Mutating a Minibinder Against a Bacterial Four-Helix Bundle

The target is a bacterial four-helix bundle protein, possibly one domain of a longer chain.

Target sequence: MKRAARSTTQNIAEGFGRFHYRENIQFCRISRGSLFELIDDLICSVDEGFINQENYQVGRNKISNALALLNGYISYLNRCLTENK

Its binding site is a helical surface where aromatic and aliphatic side chains lie among polar and charged ones. The binder is a 92-residue miniprotein.

Starting sequence: SARTSIRILRFVLQQIRRGEGSSEGVLYLVGPGVAIIDVFAQTELERRVREIAQDLEERIKRAAKESSSEEEFRERARRIAEEAEERLEEVQ

The two are predicted to dock like this:
């Protein structure tokens, strides 16, 4: 029965998959909301004169990178959920 | 805020201490976790949390490279996470 053969690594990762992946995705969505709040804070800081446009752009680039990595992790978790069933 | 950074790091540490993820899954979690904490690191407390998170990431990457099995990785990762959690409690 070739259908039942699976890598040990894949089975271990999937042993807690649905329960933990959904919990992790929930936390990632909350974290993403916090990053959006930080964007608002940066915009307010520029408008209030606390930071200049150059420093705003540095902060915005850091947030964009973090969002990209976070969205990549969410996509990974969703694939794991799909592959579990 | 410092609360947000601490919450993110606690979540990452909790997932590692559960000992349920593969080395690939743990690396996928730690990378974005550290990047987000770096974004929030403005105050002294937030910078201390970033230092803990960055050290965690480096040690996890080393454990993933050096471990000869997933079980060895999980034991090393649990220990690394426990030490990071102790440091996190000390800054609060």

Initially, binder helix 1 lies against target E23, N24 and F27, while helix 2 runs from target Y76 and Y73 past L70 to L35 and L38. All structures and effects on binding are computed predictions, not measurements. Each mutant is made from, and compared with, the best binder so far, called the parent sequence.

1. With L29Y+A35G, predicted affinity falls sharply. In the parent sequence, L29 rests on target Y73 and A35 on target A66; the mutant cannot be placed reliably. Tyrosine may crowd the interface and glycine may loosen helix 2, but their effects cannot be separated.

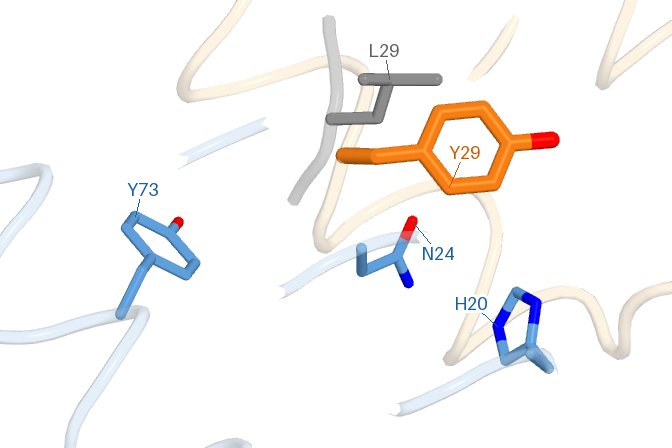
L29Y is shown near target H20, N24 and Y73, with the old side chain gray, the new one orange and target residues blue. Each close-up shows one of several predicted models, with close polar atoms joined by dashes; some don't hold up in repeat predictions, and the text doesn't count them.

2. I8Q gives a large loss in predicted affinity. The isoleucine on helix 1 meets target F27, and with glutamine no dependable binding arrangement emerges. This particular parent sequence seems to rely on that hydrophobic contact.

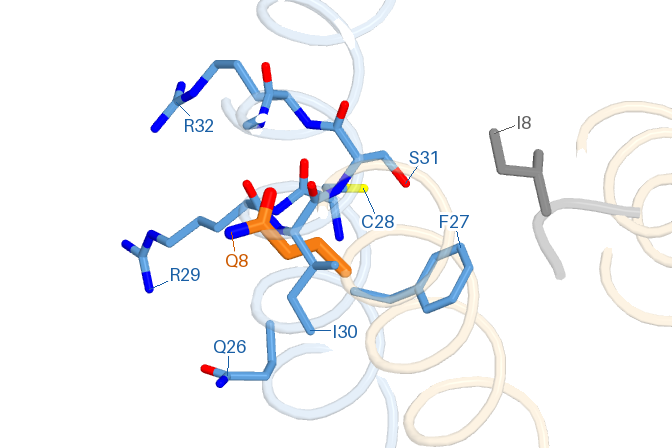
I8Q is laid onto the earlier design's pose, beside target residues Q26 through G33.

3. With E20H+I36L included, the binder is expected to outbind the parent sequence. Loop position 20 keeps touching target F16 but loses its hydrogen bond to target H20, which binder R18 also stops resting against. On helix 2, I36 reaches only target L70, whereas L36 adds F27, S31 and L35. The broader packing plausibly helps, though this pair alone cannot assign credit. Both mutations are carried forward.

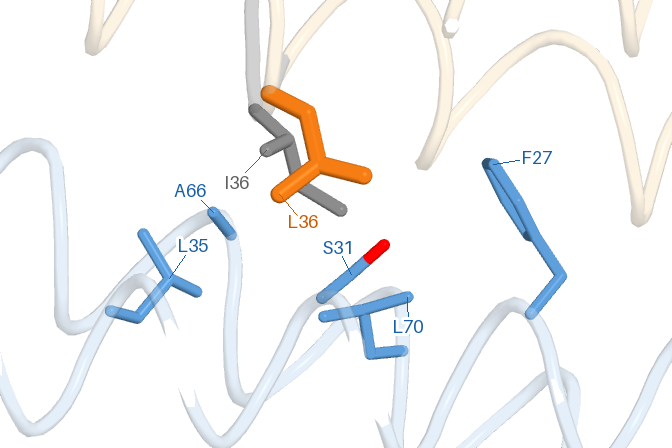
I36L is shown with target F27, S31, L35, A66 and L70.

4. L27E amounts to a loss for predicted binding. Neither side chain at this helix 2 position steadily touches the target, but binder Y28 loses contact with target G72, suggesting an indirect effect on how the helix sits.

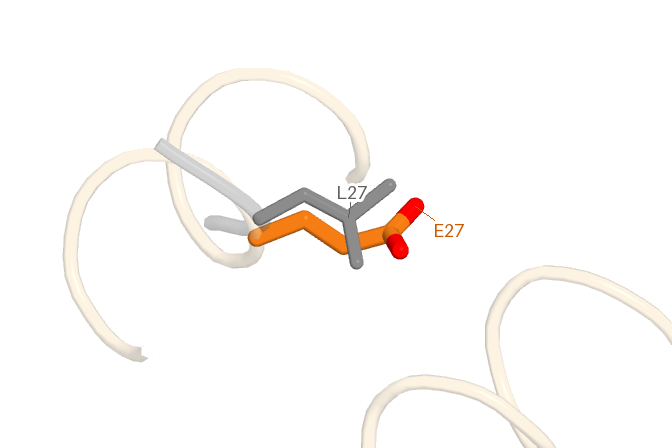
L27E is shown with no target residue close enough to draw.

5. With Y28F, modelled affinity falls. The ring on helix 2 still lies against target Y73 and Y76 but no longer reaches G72. The tyrosine hydroxyl apparently helps complete the fit.

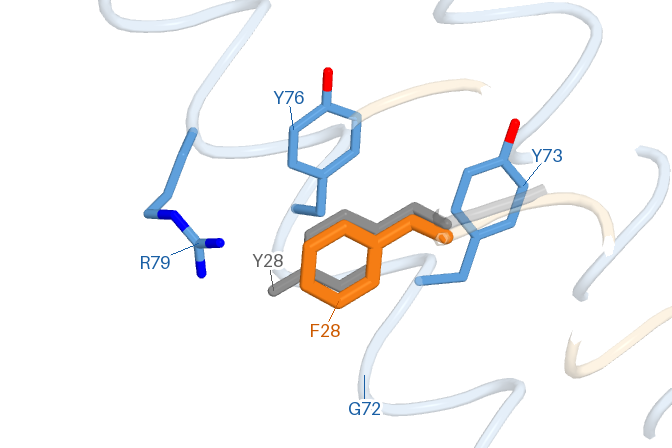
Y28F is shown with target G72, Y73, Y76 and R79.

6. P32Q+V39I brings a large predicted loss. On helix 2, P32 contacts target L69, L70 and Y73, and V39 contacts target L35, K62 and I63. The mutant has no trustworthy placement. Both replacements are larger, and either might overfill its space.

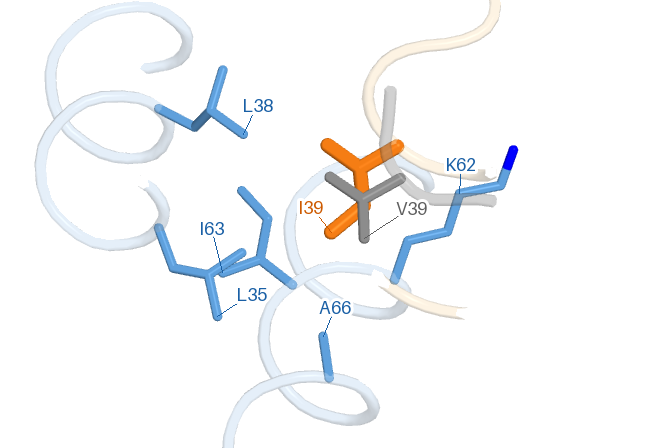
V39I is shown with target L35, L38, K62, I63 and A66.

7. Carrying Y28L, the binder is expected to underperform the parent sequence. Tyrosine contacts target G72, Y73 and Y76, whereas leucine meets L69, L70 and Y73 in a different binding orientation. The aromatic side chain may help set the position of helix 2.

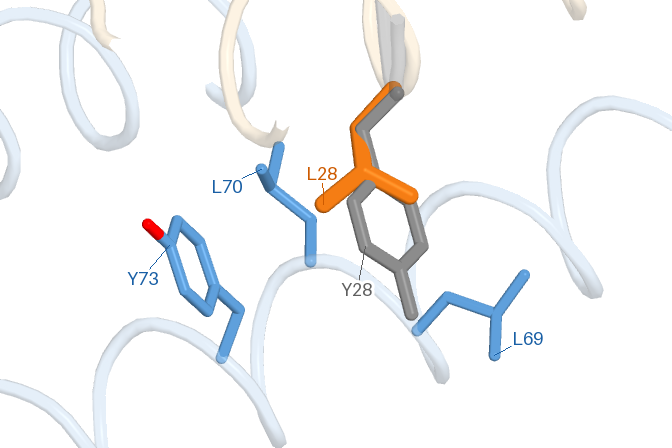
Y28L is shown with target L69, L70 and Y73, the old binder laid onto the new pose.

8. I8H counts as a loss for predicted binding. Histidine still touches target F27, but binder L36 loses that ring and binder D38 loses its packing against target K62. A flat, polar side chain seems to seat this parent sequence less well than isoleucine.

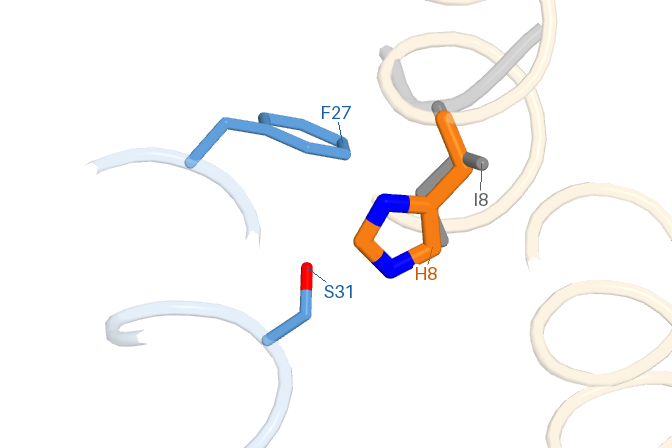
I8H is shown with target F27 and S31.

9. With F40N, predicted affinity drops steeply. F40, on helix 2, only grazes target S34 and L38, yet the mutant cannot be positioned with confidence. Such light contacts do not explain so large an effect; the ring may also support the binder's own structure.

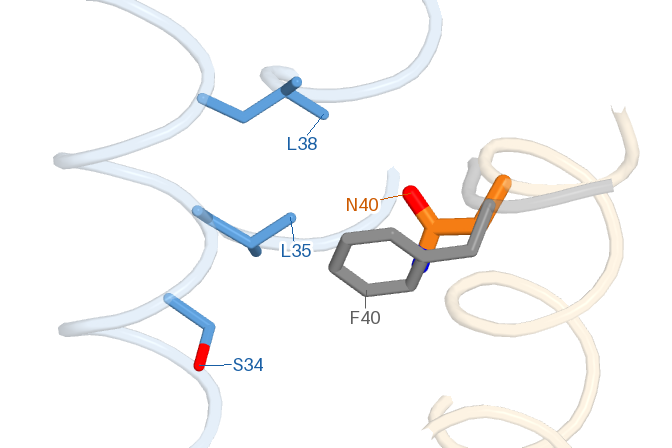
F40N is laid onto the earlier design's pose, beside target S34, L35 and L38.

10. Q15L+Y28Q produces a large loss in computed affinity. Q15 on helix 1 brushes target E23 and N24, while Y28 lies against target G72, Y73 and Y76. The mutant's placement is uncertain. Losing tyrosine is a likely cause, given mutants 5 and 7, but Q15L may contribute.

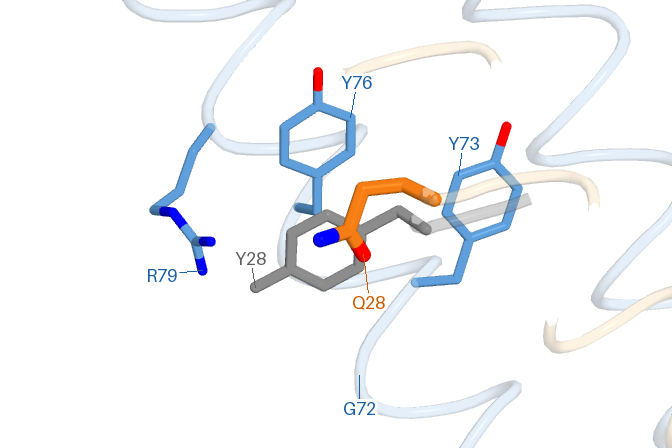
Y28Q is shown with target G72, Y73, Y76 and R79.

11. With P32T in place, the binder is predicted to outbind the parent sequence. Proline touches target L69, L70 and Y73, and threonine only L70. However, binder S22 gains a hydrogen bond to target Y76, and binder F40 gains contact with target L35. Proline lacks the backbone NH used in helical hydrogen bonding, so a compact replacement may let helix 2 settle better. P32T is carried forward.

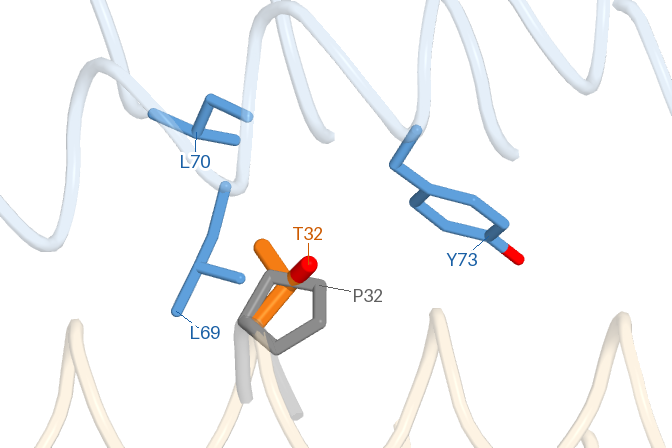
P32T is shown with target L69, L70 and Y73.

12. I8Q, made in the new parent sequence, is essentially neutral for predicted binding. Glutamine only skims target F27, where isoleucine packs, while binder T32 gains a hydrogen bond to the backbone of target L69. The contrast with mutant 2 suggests that the improved interface depends less on position 8. The parent sequence keeps I8.

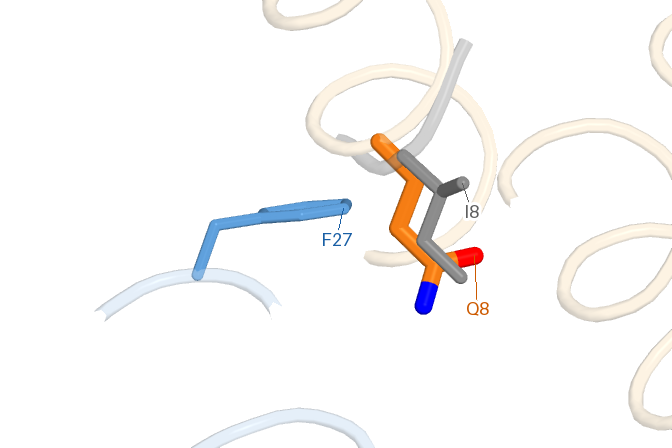
I8Q is shown with target F27.

13. With F11P, expected affinity falls. F11 covers target E23, N24 and F27; with proline, the binder shifts and this position meets target F16 instead. Proline removes a broad packing surface and probably distorts helix 1.

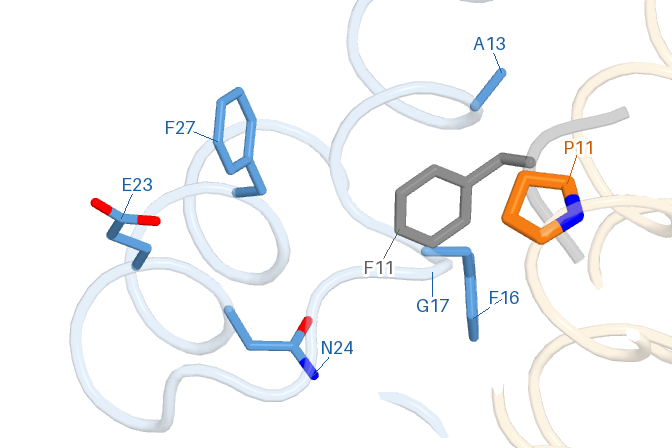
F11P is shown with target F16, E23, N24 and F27 among its neighbors.

14. L36I yields a predicted loss. Contacts with target F27, S31 and L35 vanish, leaving only L70. This reversal isolates one mutation from mutant 3 and supports a benefit from leucine itself. The two side chains are isomers, so shape probably decides: leucine branches farther from the backbone.

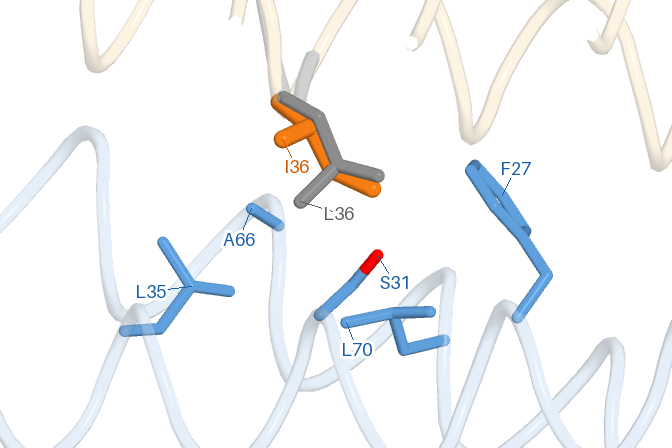
L36I is shown with target F27, S31, L35, A66 and L70.

15. Carrying L29D, the binder is expected to fall far short of the parent sequence. L29 leans on target Y73, and with aspartate no reliable complex is found. A short, charged side chain is costly to shield from water and likely suits this aromatic surface poorly.

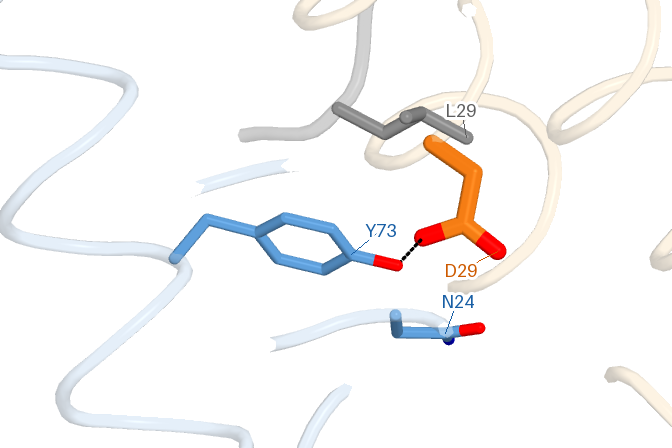
L29D is shown with target N24 and Y73.

16. Q14E represents a gain for predicted binding. Neither residue at this helix 1 position makes a lasting target contact, so contacts do not explain the result. Longer-range electrostatics or helix stability might. Q14E is carried forward.

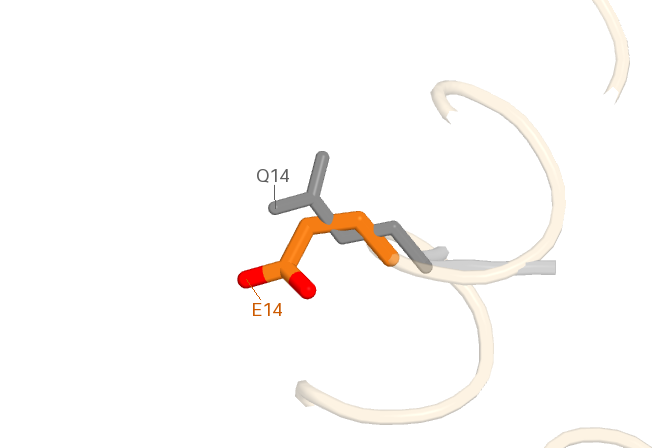
Q14E is shown with no target residue close enough to draw.

17. With F11Y+E24M, predicted affinity falls sharply. Binder Y11 keeps contact with target F27 but trades packing against target E23 and N24 for a hydrogen bond to N24, while binder Q15 loses its own bond to that residue. On helix 2, M24 touches target Y76 as glutamate does. The new hydroxyl may displace Q15, but E24M cannot be ruled out.

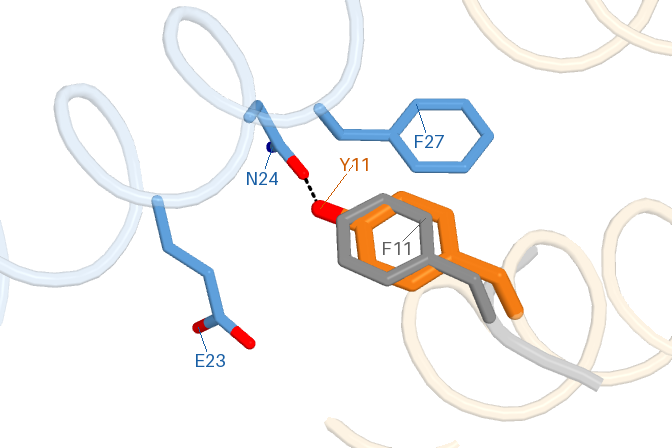
F11Y is shown with target E23, N24 and F27.

The best design is mutant 16, which carries Q14E+E20H+P32T+I36L. It is predicted to bind far better than the starting design, with a confidently modelled interface.

Final sequence: SARTSIRILRFVLEQIRRGHGSSEGVLYLVGTGVALIDVFAQTELERRVREIAQDLEERIKRAAKESSSEEEFRERARRIAEEAEERLEEVQ

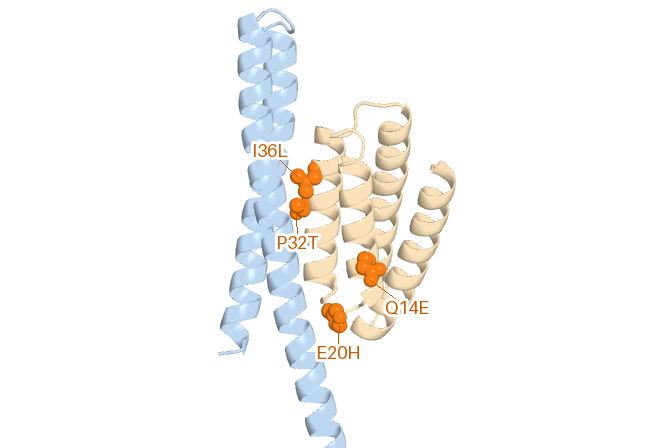
The final complex is shown with the target pale blue, the binder pale orange and the side chains that differ from the start as orange spheres.

The predictions favor a binder whose helix 2 lays closely fitted, mostly hydrophobic side chains along the target. They prefer leucine at 36 to span target F27, S31, L35 and L70, tyrosine at 28 against target G72, Y73 and Y76, and threonine over proline at 32 beside target L69 and L70. They also favor keeping L29 against target Y73 and F40 against target S34, L35 and L38. Binder A35 and V39 complete this face, though neither is tested alone.

On helix 1, the predictions favor phenylalanine at 11 over target E23, N24 and F27, and glutamate at the noncontacting position 14. Binder I8 also meets target F27, but tolerates glutamine in the improved interface. Polar links border the modelled core: binder R18 and D38 form salt bridges with target E23 and K62, respectively, binder Q15 hydrogen bonds to target H20 and N24, and binder S22 and the G25 backbone do so to target Y76. The changes to avoid, on these predictions, are acidic residues at binder positions 27 and 29, asparagine at 40, histidine at 8, proline at 11, and even the seemingly conservative Y28F and L36I.